# Redesigning a minibinder for a bacterial host attachment protein

The target is a host attachment protein from Oxalobacteraceae, or possibly one domain of it. Its binding site spans strands rich in charged residues, neighboring loops and parts of helices.

Target sequence: MTTTWIVSADAGRARIFAESDPKQPYIEVEDMVSANARLRDADINTDRIGATAAGQSIHSTGGATPNKQYQPAQTPEQHDAEFFARDICNFLLKAWQEQRFQKLELVAEPKFLGVLRGQLDNQLKPLVDLELNKDYSHCNAHQLREQLQAQKTKF

The starting design, a helical minibinder of 92 residues: SREEEREFDELYRELIEVIRDAFERAEREGRFVRRRDLEDEAIRILRRYGAPNDFIRDFLRALQNARNYREFYRAVRDFFREEYRRRFGRRR

A model of the two together, with the target as the first chain:
Amino acid sequence: MTTTWIVSADAGRARIFAESDPKQPYIEVEDMVSANARLRDADINTDRIGATAAGQSIHSTGGATPNKQYQPAQTPEQHDAEFFARDICNFLLKAWQEQRFQKLELVAEPKFLGVLRGQLDNQLKPLVDLELNKDYSHCNAHQLREQLQAQKTKF
Amino acid sequence: SREEEREFDELYRELIEVIRDAFERAEREGRFVRRRDLEDEAIRILRRYGAPNDFIRDFLRALQNARNYREFYRAVRDFFREEYRRRFGRRR
């Protein structure tokens, strides 16, 4: 029986499901959260709860915008996405070497799918039976199956 | 009471620290955060403070769609702000 792993991801989260028997529900293998979201003082400020009731809010930084048309080689977000995709692909390669799956389906936010393919080991590329440019990373196993069935039926 | 409010704040701070420590460790070690491990640690903390099962369930539901450190932080903060208001809000 062939086990297919379905990777459902965007640049911040990757969920991996296994299907061996198409009459059975997907089994969740892993739920990965990117560690590459940079920690800044504003983002890691440990506020006390209830010390003051006033909802003050806007500490989003108002100030810093890049106002020049420069083309940097890579933005921090692109670097973080590549790093996360590498982590996912390393996990997949190790699992394949342990013979945990024989086929892959990649379902990912469009830009991240491209990043993911760029990191995928050449040994894994022939195993990819489906690539779908959709961010379904919020879907649980049942919801994902429904979305994938709908996409496949469209064609 | 003030003791209950302080204990509630301490619980919140401990949960935020767990999230921060998990993401800092994963970033330093070049690994991802496993959601199940993070949730299991949060559950241990909640149980140590005596949180009932329905509180824990509602807490985990609040986190279920978080996709990065910022979203985890905001989910915990928002959940605890609402629970604090319900338990200790002013009465008129």
């Amino acid at each position: 029986m062939t086990t297919t792993w379905i990777v459902s991801a965007d640049a911040g989260r990757a969920r991996i499901f296994a299907e061996s028997d198409p009459k059975q529900p997907y089994i969740e293998v892993e739920d990965m959260v990117s560690a590459n979201a940079r920690l800044r003082d504003a983002d890691i400020n440990t506020d006390r709860i209830g010390a003051t009731a006033a909802g003050q809010s806007i500490h989003s930084t108002g100030g810093a915008t890049p106002n020049k048309q420069y083309q940097p080689a890579q933005t921090p977000e692109q670097h973080d996405a590549e790093f996360f995709a590498r982590d996912i692909c390393n996990f997949l390669l190790k699992a394949w070497q342990e013979q945990r799956f024989q086929k892959l389906e990649l379902v990912a936010e469009p830009k991240f799918l491209g990043v993911l393919r760029g990191q995928l080991d050449n040994q894994l590329k022939p195993l990819v039976d489906l690539e779908l440019n959709k961010d379904y990373s919020h879907c649980n196993a049942h919801q994902l199956r429904e979305q994938l069935q709908a996409q496949k039926t469209k064609f | 009471s003030r003791e209950e409010e302080r204990e509630f704040d301490e619980l919140y701070r401990e949960l935020i620290e767990v999230i921060r420590d998990a993401f800092e460790r994963a970033e330093r070690e070049g690994r991802f955060v496993r959601r199940r491990d993070l949730e299991d640690e949060a559950i241990r903390i909640l149980r140590r403070y005596g949180a009932p099962n329905d509180f824990i369930r509602d807490f985990l539901r609040a986190l279920q769609n978080a996709r990065n450190y910022r979203e985890f932080y905001r989910a915990v903060r928002d959940f605890f702000r609402e629970e604090y208001r319900r338990r200790f809000g002013r009465r008129r």

All structures and binding outcomes here come from computer prediction, not from measurement. Each mutant is made from the best design so far, called the working design, and compared with it.

## Phe32 to His

Does Phe32 to His sacrifice binding strength? No, predicted strength is preserved. In a binder loop, Phe32 rests against the target's Met32. Histidine keeps that contact and adds hydrogen bonds to the target's Asp87, but these bring no clear benefit, so phenylalanine stays.

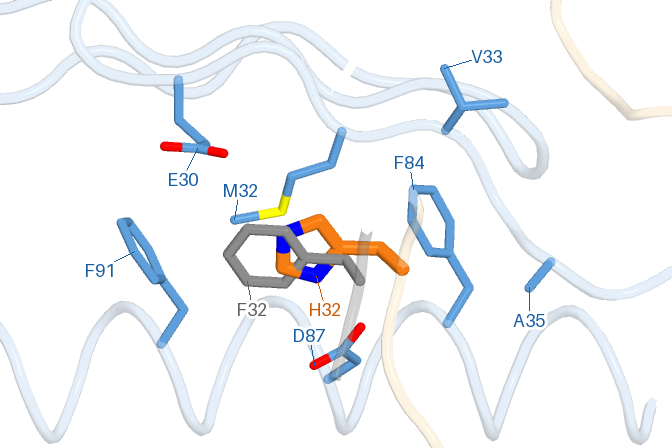
Phe32 to His, with the old side chain in gray, the new one in orange and target residues, including Met32 and Asp87, in blue. The close-ups each come from a single predicted structure, whose polar contacts are dashed; the text follows the consensus of the predictions, so the two can differ.

## Tyr69 to Glu

How does Tyr69 to Glu stack up against the working design? It comes out ahead on predicted binding and is carried forward.

On the binder's fourth helix, tyrosine lies against the target's Leu39 and Ile44. Glutamate gives up Ile44 but forms a salt bridge with the target's Arg38 and a hydrogen bond to the Leu39 backbone. The binder's Glu27 now pairs with Arg38 too. An acid probably suits this spot because it can engage both a positive side chain and a backbone NH.

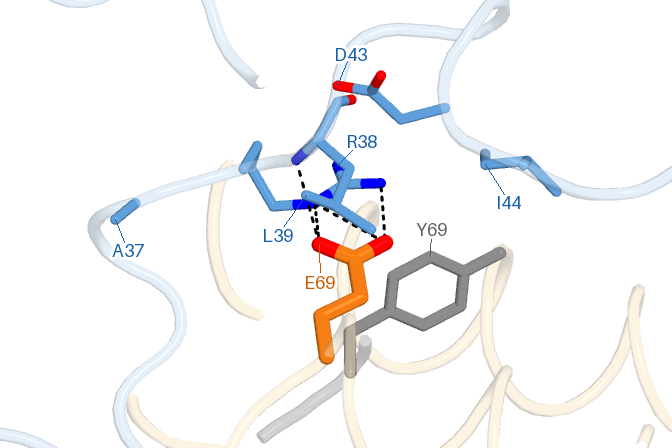
Tyr69 to Glu beside the target's Arg38, Leu39 and Ile44.

## Phe32 to Tyr and Arg70 to Glu

Can you order Phe32 to Tyr with Arg70 to Glu without worrying about losing binding? Going by the prediction, yes: binding should hold steady.

Tyr32 keeps the ring's contacts with the target's Met32, Phe84 and Asp87 and adds a hydrogen bond to its Glu30. On the fourth helix, Glu70 touches the target's Leu39 as arginine did, while the binder's Glu69 and Arg81 lose some packing. The pair is not adopted.

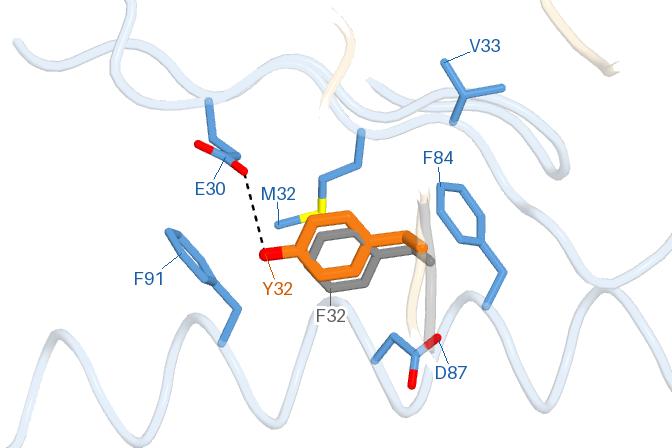
Phe32 to Tyr among the target's Glu30, Met32, Phe84 and Asp87.

## Phe32 to Tyr and Arg35 to Gly

Does Phe32 to Tyr with Arg35 to Gly reduce affinity? No, predicted affinity increases, and both replacements join the working design.

Arg35, on the binder's second helix, forms a salt bridge with the target's Asp31 but sits near the target's positively charged Arg13. Glycine removes both the bridge and the like-charge pairing while keeping a backbone hydrogen bond to Asp31. The binder's Leu63 and Gln64 gain backbone hydrogen bonds to the target's Arg13 and Arg15, and Tyr32 stays against the target's Met32 and Asp87. Relieving repulsion may help, but this mutant cannot separate the two replacements.

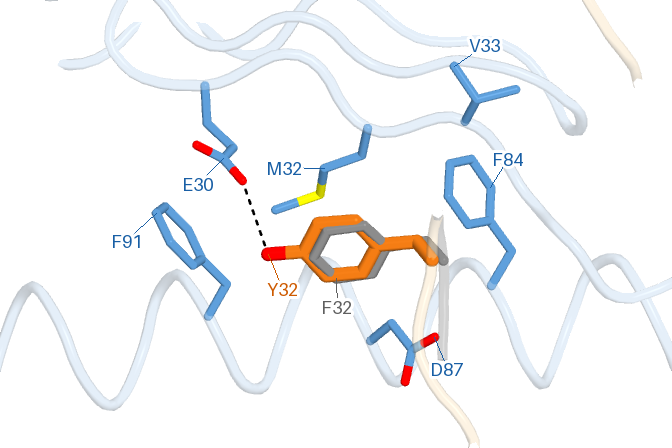
Phe32 to Tyr near the target's Met32 and Asp87.

## Arg70 to Lys and Arg81 to Lys

What do Arg70 to Lys and Arg81 to Lys do to binding strength? It is predicted to stay about the same. Both fourth-helix positions remain positive. Lys70 settles against the target's Leu39 and Thr61, where arginine only grazed the surface, and Lys81 keeps the target's Ile49 but loses Ala53. The arginines stay.

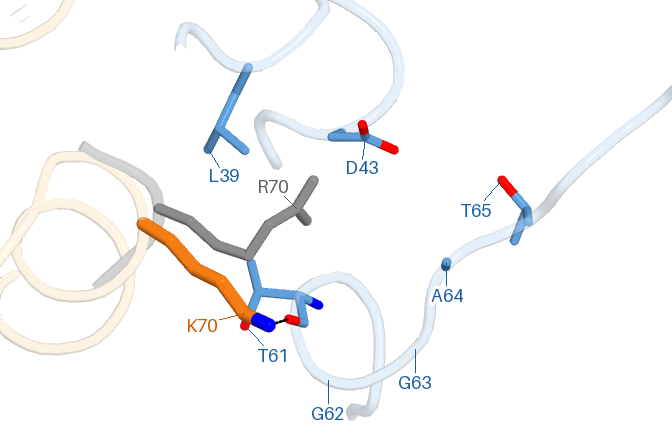
Arg70 to Lys near the target's Leu39, Asp43 and Thr61.

## Ala26 to Val

Does Ala26 to Val cost binding strength? Yes, predicted strength falls, so alanine stays. On the first helix, alanine only brushes the target's Ala35, whereas valine presses against it. The binder's Glu39 also ends up near the target's like-charged Asp31. Valine may be too bulky here, or its branched side chain may suit the helix less well.

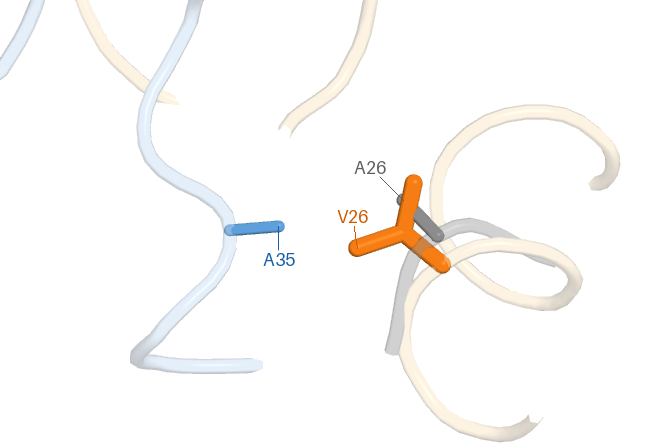
Ala26 to Val opposite the target's Ala35.

## Arg70 to Glu

How does Arg70 to Glu alone compare with the working design? The two are roughly level on predicted binding, and arginine is retained. Glutamate turns a glancing contact with the target's Leu39 into a closer one. With arginine, lysine and glutamate all tolerated, charge seems to matter little here.

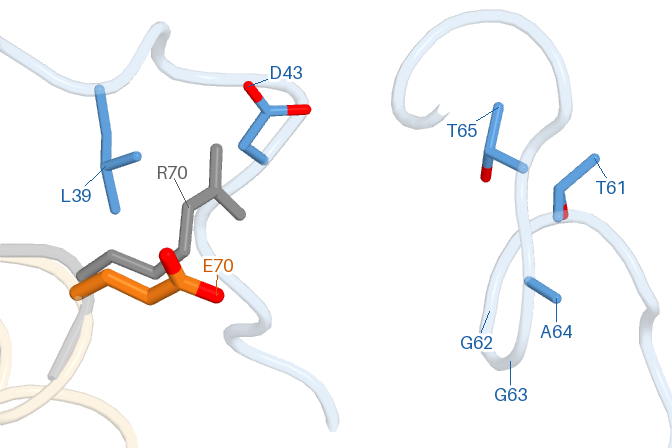
Arg70 to Glu near the target's Leu39 and Asp43.

## Arg31 to Phe and Glu69 to Asn

Can you combine Arg31 to Phe and Glu69 to Asn without losing binding? No, binding is expected to drop, and neither is kept.

In the binder's loop, Arg31 hardly reaches the target's Ala35, while Phe31 makes a backbone hydrogen bond with it and touches the target's Phe83. Asn69 bonds to the backbone of the target's Ala37 instead of Leu39. The binder shifts, and both salt bridges to the target's Arg38 disappear. That loss is a plausible cause, though either replacement could be responsible.

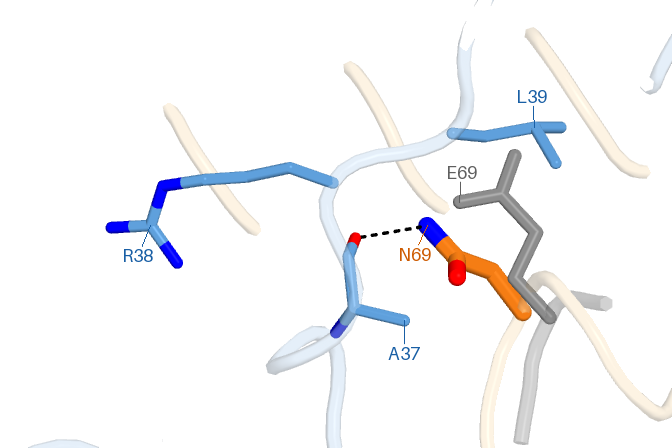
Glu69 to Asn beside the target's Ala37, Arg38 and Leu39.

## Phe23 to Ile

Does Phe23 to Ile lower affinity? Yes, predicted affinity falls sharply, so phenylalanine stays. From the first helix, its ring lies across the target's Val33, Ala35 and Arg38. The mutant cannot be placed reliably on the target, leaving no new contacts to interpret. Presumably the smaller, branched isoleucine cannot cover the same surface as a flat ring.

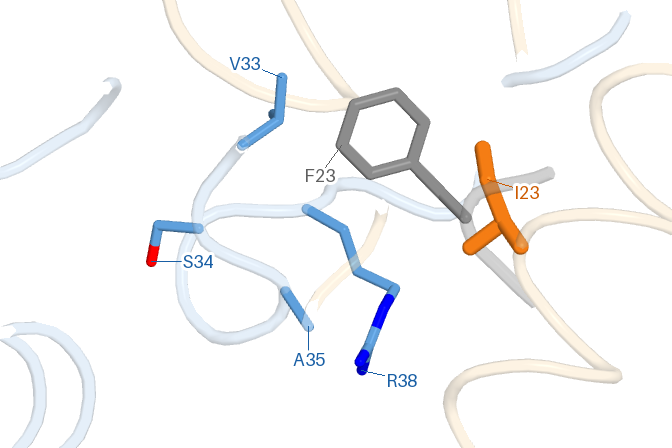
Phe23 to Ile with the target's Val33, Ala35 and Arg38.

## Arg34 to His

What is the impact of Arg34 to His? Predicted binding strength decreases greatly, and the replacement is dropped. This loop arginine forms a salt bridge with the target's Glu30, where histidine manages only a hydrogen bond. Histidine is shorter and mostly neutral, which suggests that reach and positive charge matter here.

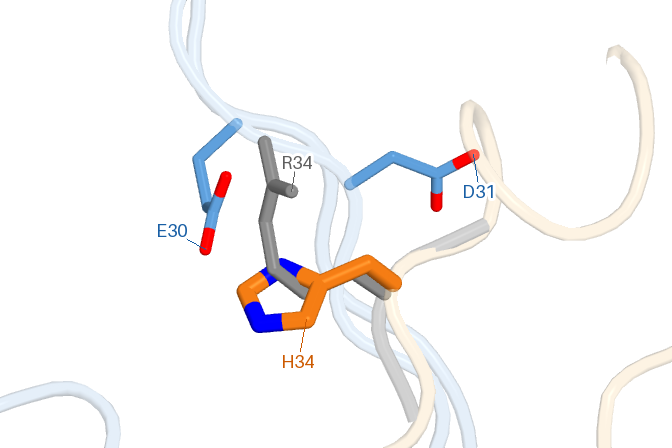
Arg34 to His beside the target's Glu30 and Asp31.

## Asn65 to Met

Does Asn65 to Met give up binding strength? No, predicted strength improves, and methionine enters the working design.

On the third helix, asparagine makes only faint contact with the target's Arg13 and His138. Methionine lies against His138, and the binder's neighboring Gln64 gains a hydrogen bond to that residue's backbone. A longer, flexible, nonpolar side chain probably fits against the histidine ring better than a short amide.

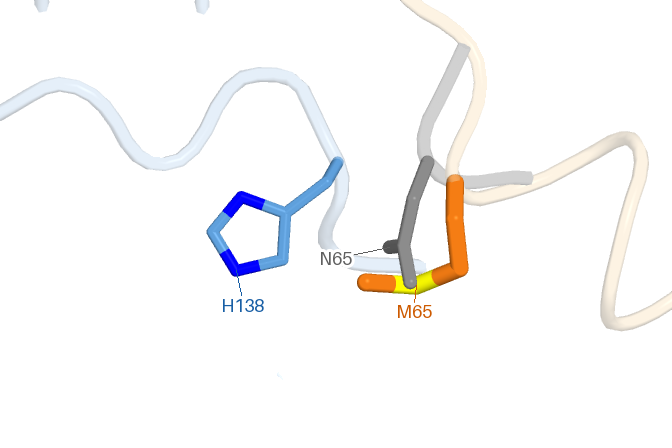
Asn65 to Met next to the target's His138.

## Arg81 to His

Where does Arg81 to His stand against the working design? About level in predicted binding, so arginine stays. Arg81 hydrogen-bonds to the backbone of the target's Thr52 and touches Ala53, while histidine only skims the target. Those contacts appear dispensable.

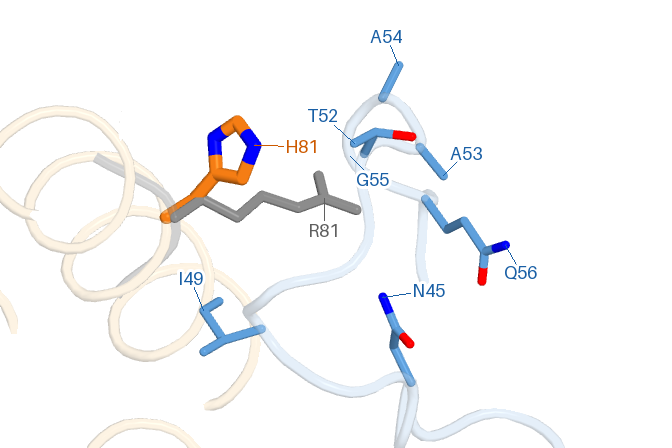
Arg81 to His near the target's Ile49, Thr52 and Ala53.

## Glu69 to Tyr

Can you order Glu69 to Tyr and count on keeping binding? No, binding is predicted to drop, and glutamate stays.

Restoring tyrosine trades the salt bridge to the target's Arg38 and the backbone bond to its Leu39 for a hydrogen bond to its Asn45. The binder shifts and loses packing elsewhere. Glutamate now beats tyrosine in two backgrounds, supporting the idea that this site prefers an acid.

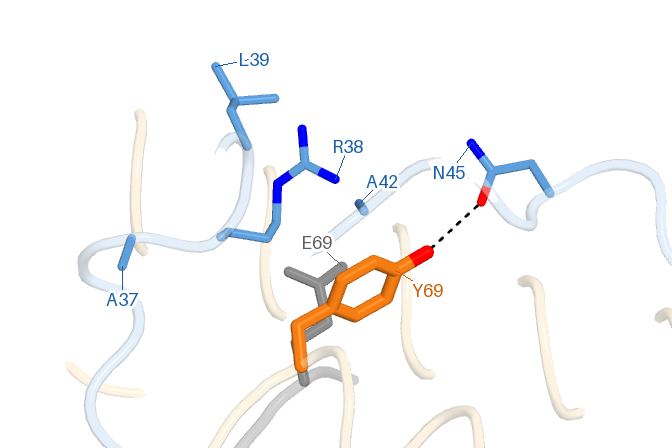
Glu69 to Tyr with the target's Arg38, Leu39 and Asn45.

## Tyr32 to Phe

Does Tyr32 to Phe reduce affinity? Yes, predicted affinity drops steeply, so tyrosine stays.

Phenylalanine still touches the target's Met32 and Asp87 but lacks the hydroxyl that bonds to its Glu30 in the working design. Tyrosine therefore matters in this design. Yet it brought no gain alongside Arg35 and Glu70, even with that bond present, so its value seems to depend on the surrounding sequence.

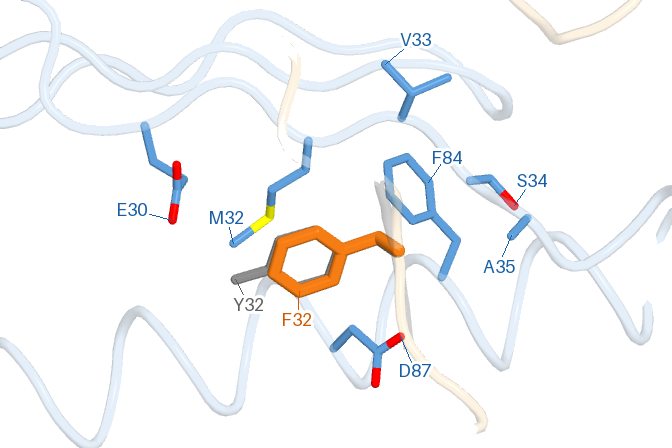
Tyr32 to Phe among the target's Glu30, Met32 and Asp87.

## Glu83 to Gln

How does Glu83 to Gln affect binding strength? Predicted strength is essentially unaffected, and glutamate stays. Neither side chain makes lasting contact with the target from this fourth-helix position. The binder's Arg81 slips off the target's Ala53, again at no evident cost.

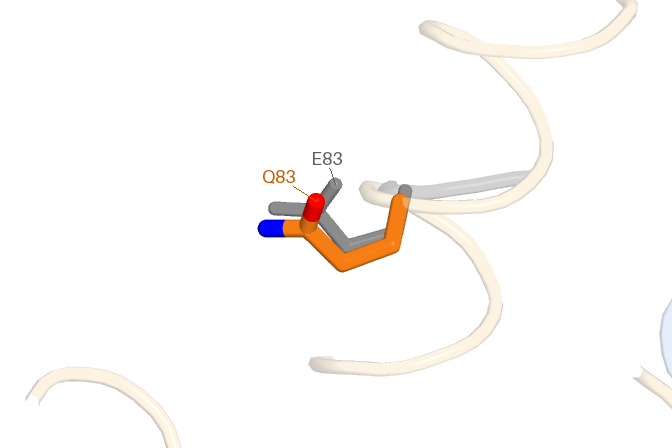
Glu83 to Gln, with no target residue close enough to show.

## The final design

The best design carries Phe32 to Tyr, Arg35 to Gly, Asn65 to Met and Tyr69 to Glu. It is predicted to bind far better than the start, with a confidently modelled interface.

Final sequence: SREEEREFDELYRELIEVIRDAFERAEREGRYVRGRDLEDEAIRILRRYGAPNDFIRDFLRALQMARNEREFYRAVRDFFREEYRRRFGRRR

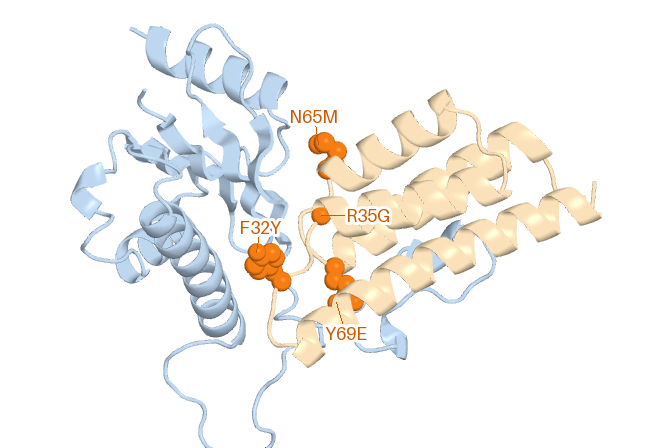
The final complex, with the target in pale blue, the binder in pale orange and side chains that differ from the start as orange spheres.

## What this target wants

The predictions depend most sharply on three binder side chains: a flat aromatic ring at 23 over the target's Val33, Ala35 and Arg38, and a tyrosine at 32 and arginine at 34 that both reach the target's Glu30. They also favor glutamate at 69 for the target's Arg38 and Leu39 backbone, methionine at 65 against its His138, and glycine at 35 when paired with Tyr32.

Backbone hydrogen bonds to the target's Asp31 and Val33, and aromatic packing around its Ile49, appear in both the starting and final designs, though their importance is untested. Binder positions 70, 81 and 83 tolerate the replacements tried.

The predictions argue against valine at 26, and against removing the ring at 23, the hydroxyl at 32 or the charges at 34 and 69. An added contact alone does not promise better predicted binding, as His32 and Val26 in the binder both show.